# Nanobody variants against an Actinomycetota polyketide cyclase

Polyketide cyclase target: MADRIVETFSVVVNKPADEVFAFISDVNNHAKWSATAYRVEEVSDPSFAAGSTFASYGVSRDSDDKRNDVTVAANEPNSVFSLSSIEDGDTYINTFNLTPEGDGTKVDKVIDMPKPGGPMGMMFAGIFKSVIAPRIAESMDKLKEVVES

Starting nanobody: EVQLVESGGGVVQPGGSLRLSCAASGFTFSFHKLYWYRQAAGIERELIASINVLGRTKYVDSVKGRFTISRDNSENTMYLQMNSLRAEDTGLYYCTASPGYILGIIIGEPNNYWGQGTLVTVSS

In the starting model, the nanobody's CDR3 lay against hydrophobic target residues including I111, M113 and I132. CDR1 and CDR2 met target K66, the acidic pair D88 and D90, and a nonpolar patch around F124. Numbering is sequential along each chain, without an antibody scheme. All structures and binding outcomes here were computed, not measured. Each candidate was made from, and compared with, the best design so far, called the template.

## CDR2 and the flanks of CDR3

The first candidate combined V to T at position 53 with N to Y at position 112, and modeling suggested that it retained about the same affinity. V53 had no stable partner, and threonine only grazed target M120. Position 112 traded a glancing contact with target D64 for one with D62. The pose shifted, but neither side chain took hold, and the template stayed.

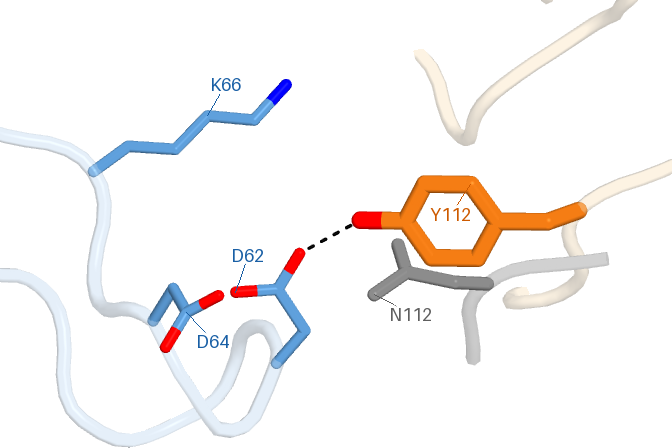
N to Y at position 112, with the old side chain gray, the new one orange, and target D62, D64 and K66 blue. In every panel, a dashed line is a polar contact in that particular model; the text counts only contacts that most of the models share.

With L to W at position 54, the binder was predicted to bind less strongly. Leucine had rested against target P114, P116 and F124. The tryptophan variant could not be placed reliably, so crowding was only a possible explanation.

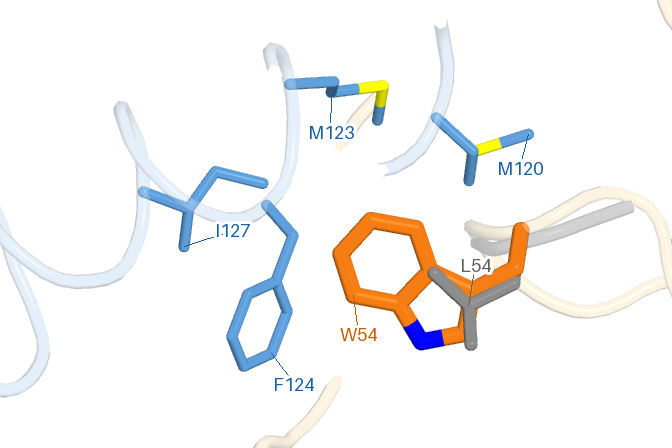
L to W at position 54, with the old binder laid onto the new pose and target M120, M123, F124 and I127 drawn.

In silico, Y to R at position 101 raised affinity. Tyrosine had leaned on target K66, whereas arginine hydrogen-bonded to the backbone of target V59, and binder I105 gained contact with target I132. These gains apparently outweighed placing a positive charge near K66. This candidate became the template.

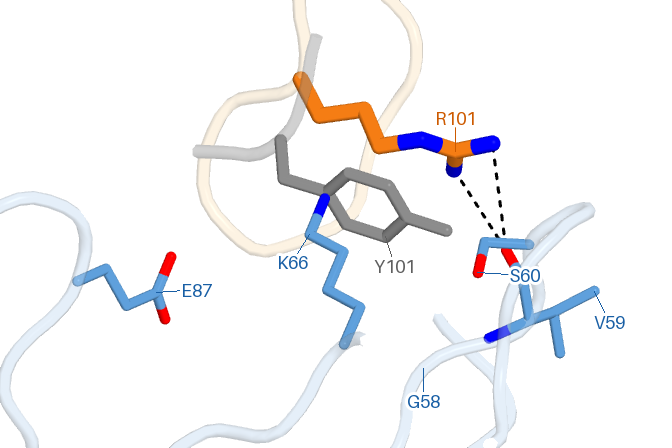
Y to R at position 101, with target V59, K66 and their neighbors.

As a variant of that template, L to F at position 54 was a weaker predicted binder. Again an aromatic ring replaced the leucine on the target's P114, P116 and F124 patch, and again no trustworthy pose emerged to explain the loss.

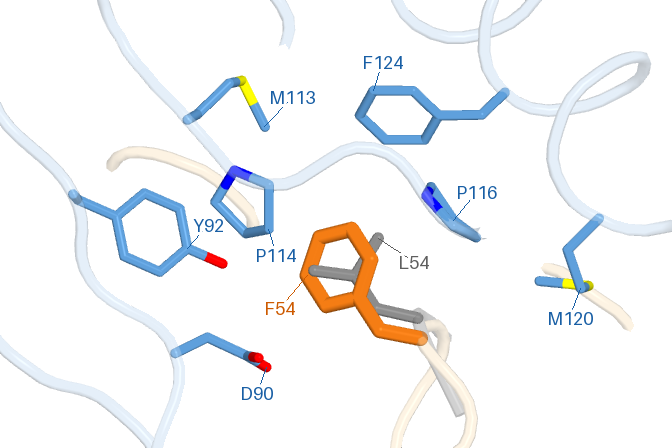
L to F at position 54, with target residues including P114, P116 and F124.

## CDR1 and the neighboring loops

One would expect the candidate with F to V at position 31 and N to D at position 112 to bind more tightly. In a shifted pose, position 31 moved from target I127 to V131. N112 had only brushed target R61, but aspartate formed a salt bridge with target K66 and a hydrogen bond to S60, despite the nearby acidic D62. Binder R101 lost its bond to target V59. Charge pairing plausibly helped, though neither change was tested alone. Both were carried forward.

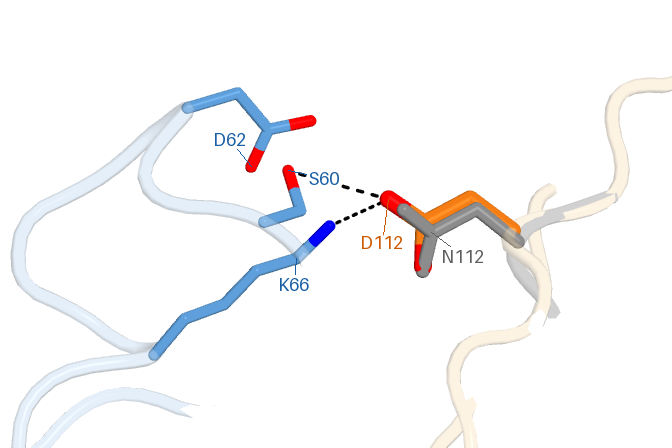
N to D at position 112, with the old binder laid onto the new pose beside target S60, D62 and K66.

Modeling suggested that, upon S to W at position 30 and I to H at position 106, the binder lost affinity. Tryptophan kept serine's contact with target I127 and added F124. Histidine kept isoleucine's contact with target T36, adding G58 and a backbone hydrogen bond to R135. These contacts did not explain the loss.

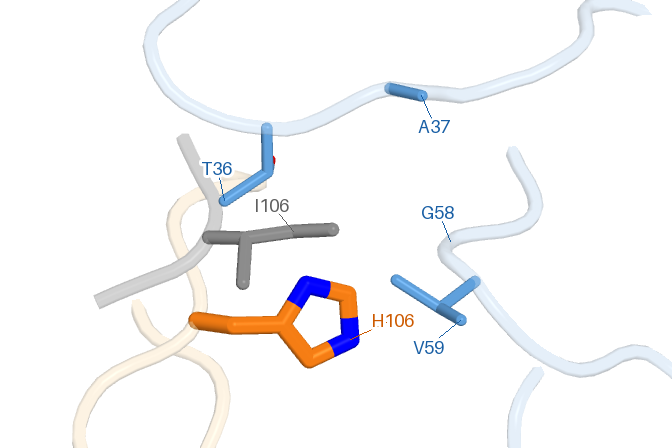
I to H at position 106, with target T36, A37, G58 and V59.

With Y to V at position 35 and R to Y at position 56, the binder was predicted to bind far less strongly. Y35 had lain against target D65 and K66, and R56 had formed a salt bridge with target D90. The new pose was too uncertain to interpret, although valine lacks tyrosine's reach and tyrosine lacks arginine's charge. Either could have mattered.

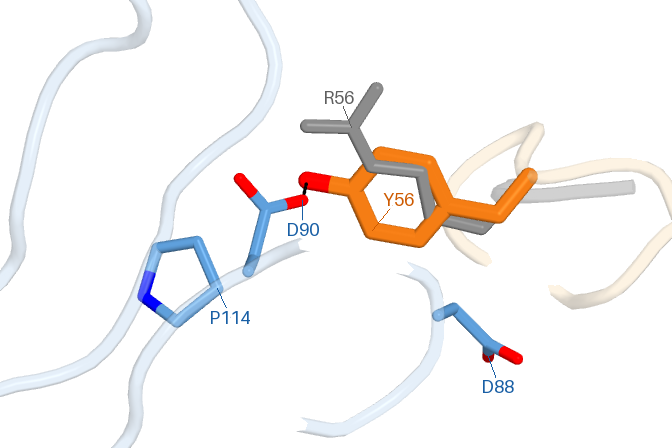
R to Y at position 56, with target D88, D90 and P114.

## The tip of CDR3

In silico, G to D at position 104 raised affinity greatly. Glycine had offered only a backbone hydrogen bond to target T36. Aspartate formed a salt bridge with target K109, hydrogen-bonded to H30 and N94, and nestled against H30, S34 and Y38, with its backbone bonding to S34. Nearby, the backbone of binder I102 bonded to target N94, and binder L103 left target I111 for V70 and L83. The carboxylate seemed to anchor the loop among complementary polar groups. This became the template.

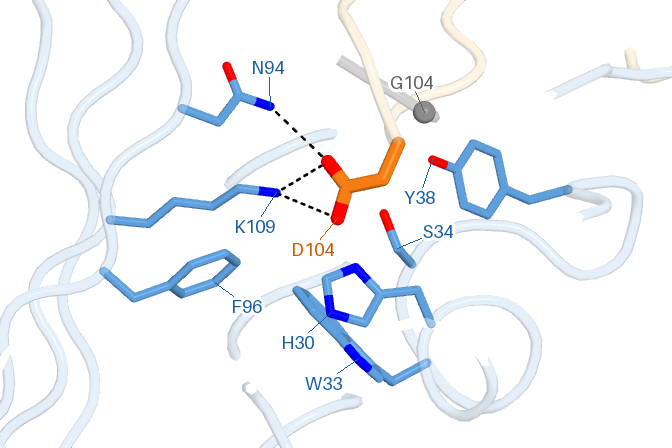
G to D at position 104, with target residues including H30, S34, Y38, N94 and K109.

As a variant of the new template, R to H at position 101 with L to H at position 103 was a much weaker predicted binder. Arginine had hydrogen-bonded to target S56 and the K66 backbone while lying along Y57 and G58; histidine bonded to N68 instead. Leucine had sat among target V70, L83, Y92 and adjacent strand residues, while its polar replacement merely skimmed Y38 and N68. Both losses probably contributed, but they could not be separated.

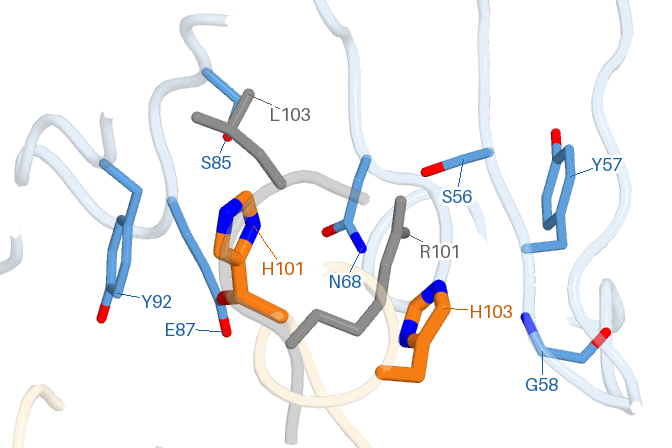
R to H at position 101 and L to H at position 103, with the old binder laid onto the new pose near target S56, Y57, N68 and Y92.

## Across CDR2 and CDR3

One would expect L to W at position 54, retried on this template, to bind much more weakly. Tryptophan kept target P116 and F124, reached M113 and hydrogen-bonded to Y92, but gave up leucine's contacts with M1 and P114. Binder Y35 and K58 also lost their packing against target D65 and D88, respectively. The larger ring may have unsettled its neighbors.

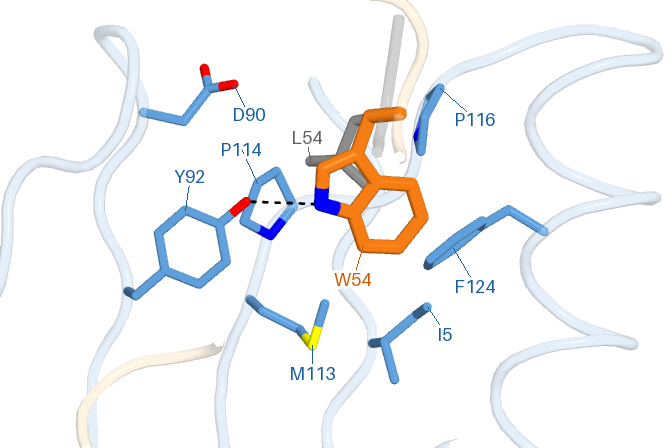
L to W at position 54, with target residues including Y92, M113, P114, P116 and F124.

Modeling suggested that, upon D to G at position 104 and I to V at position 106, affinity fell sharply. Glycine forfeited the bonds to target H30, N94 and K109. Valine only grazed target A35, A37 and G58, where isoleucine had packed, and the backbone bond to R135 disappeared. Given the earlier single change at 104, losing aspartate was probably the main cause.

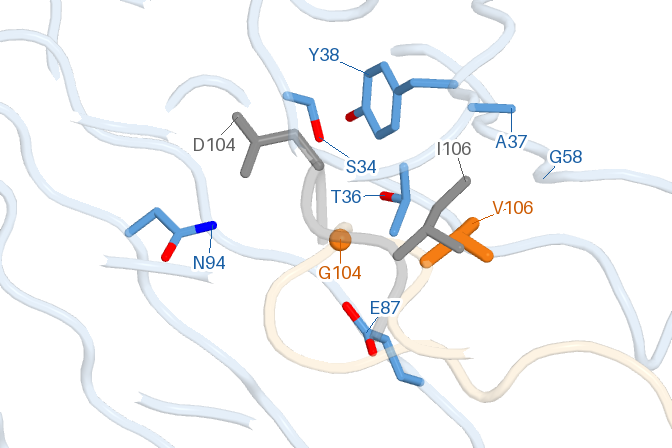
D to G at position 104 and I to V at position 106, with target residues including S34, A37, Y38, G58 and N94.

With L to R at position 54 and P to E at position 110, the binder was predicted to bind far less strongly. Arginine left leucine's nonpolar patch for a salt bridge with target D90. Position 110 remained marginal, brushing target V59 before and also T36 and A37 afterward. The new charge pair apparently could not repay the lost packing, though removing proline might also have loosened CDR3.

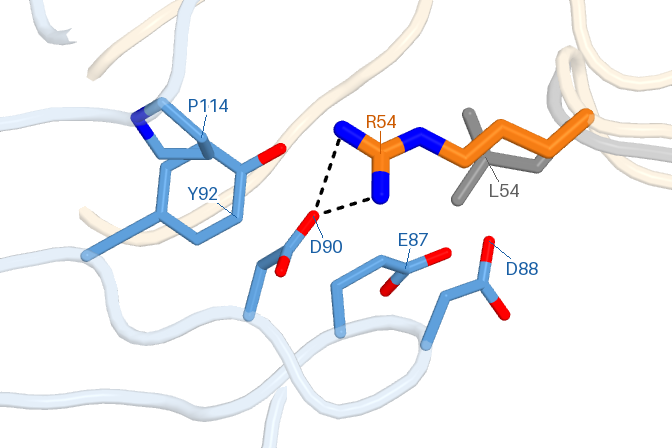
L to R at position 54, with the old binder laid onto the new pose near target D88, D90, Y92 and P114.

## Side chains in all three loops

In silico, K to L at position 33 lowered affinity. Lysine had formed salt bridges with target D65 and D88, whereas leucine found no lasting partner. That acidic surface seemed to favor a positive charge.

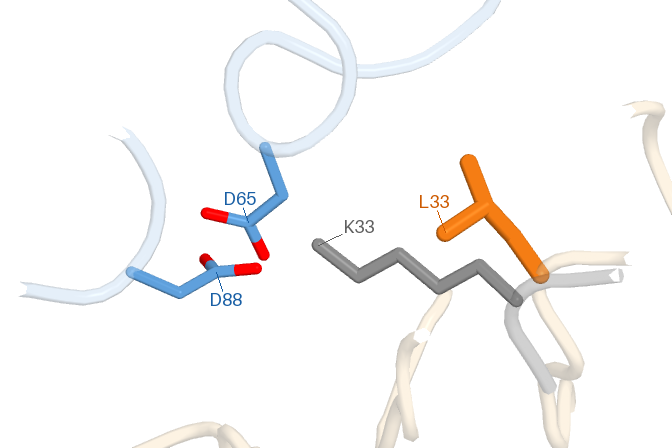
K to L at position 33, with target D65 and D88.

As a variant of the template, D to Y at position 104 was a far weaker predicted binder. Tyrosine still touched target Y38 but lost the network with H30, S34, N94 and K109. Binder R101 and I102 also lost hydrogen bonds, suggesting that a bulky neutral ring disturbed the surrounding loop.

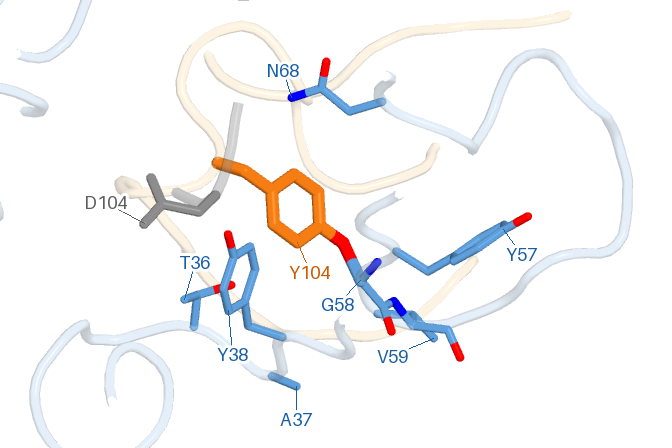
D to Y at position 104, with the old binder laid onto the new pose near target T36, Y38, Y57 and N68.

One would expect the variant with Y to P at position 35 to bind more weakly. Proline did not replace tyrosine's packing against target D65 and K66, and binder S98 lost its hydrogen bond to that lysine. Proline was probably too short, and may also have strained the backbone.

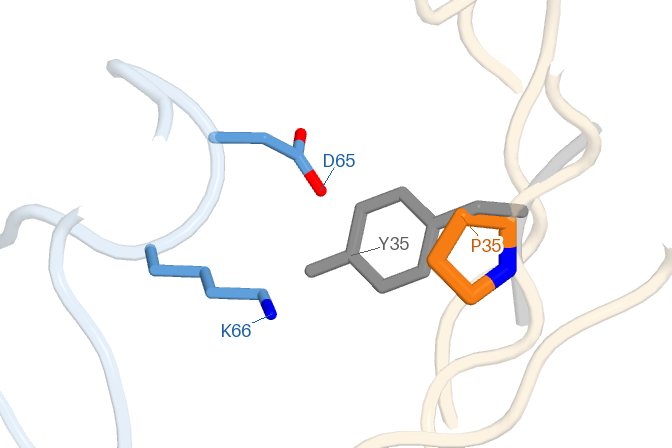
Y to P at position 35, with target D65 and K66.

Modeling suggested that, upon V to I at position 53, the binder kept about the same affinity. Both side chains rested on target F124, so the extra carbon seemed to add little. The template stayed.

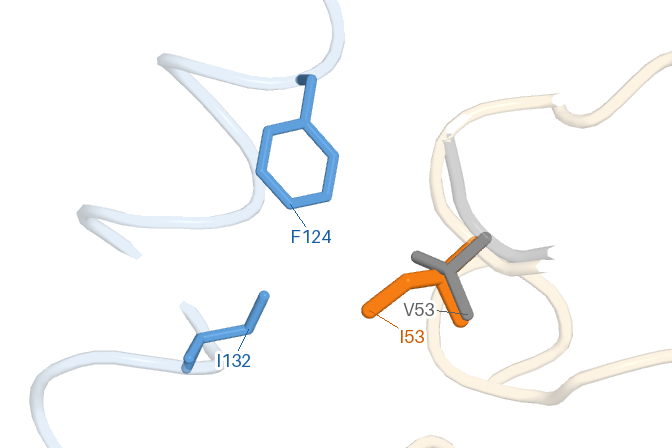
V to I at position 53, with target F124 and I132.

## The whole interface

The best design carried F to V at position 31, Y to R at position 101, G to D at position 104 and N to D at position 112. It was predicted to bind far more strongly than the start, with a confidently modeled interface.

Its sequence: EVQLVESGGGVVQPGGSLRLSCAASGFTFSVHKLYWYRQAAGIERELIASINVLGRTKYVDSVKGRFTISRDNSENTMYLQMNSLRAEDTGLYYCTASPGRILDIIIGEPNDYWGQGTLVTVSS

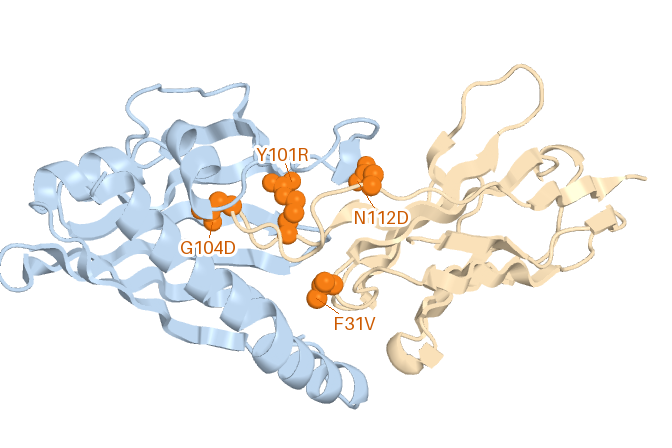
The final complex, with the target pale blue, the binder pale orange and the side chains that differ from the start as orange spheres.

Above all, the predictions favored aspartate at binder position 104, facing target H30, N94 and K109. They also favored arginine at 101 to reach the target backbone, leucine at 54 on the nonpolar patch, lysine at 33 between target D65 and D88, and tyrosine at 35 against target D65 and K66. Support for binder V31, R56, L103, I106 and D112 came only from paired changes and was less certain. Position 53 tolerated similar branched side chains.

The predictions disfavored aromatic rings at 54, glycine or tyrosine at 104, leucine in place of the charge at 33, and proline at 35. Added bulk or a new contact was no guarantee of better predicted binding, particularly when it displaced a side chain already matched to its surroundings.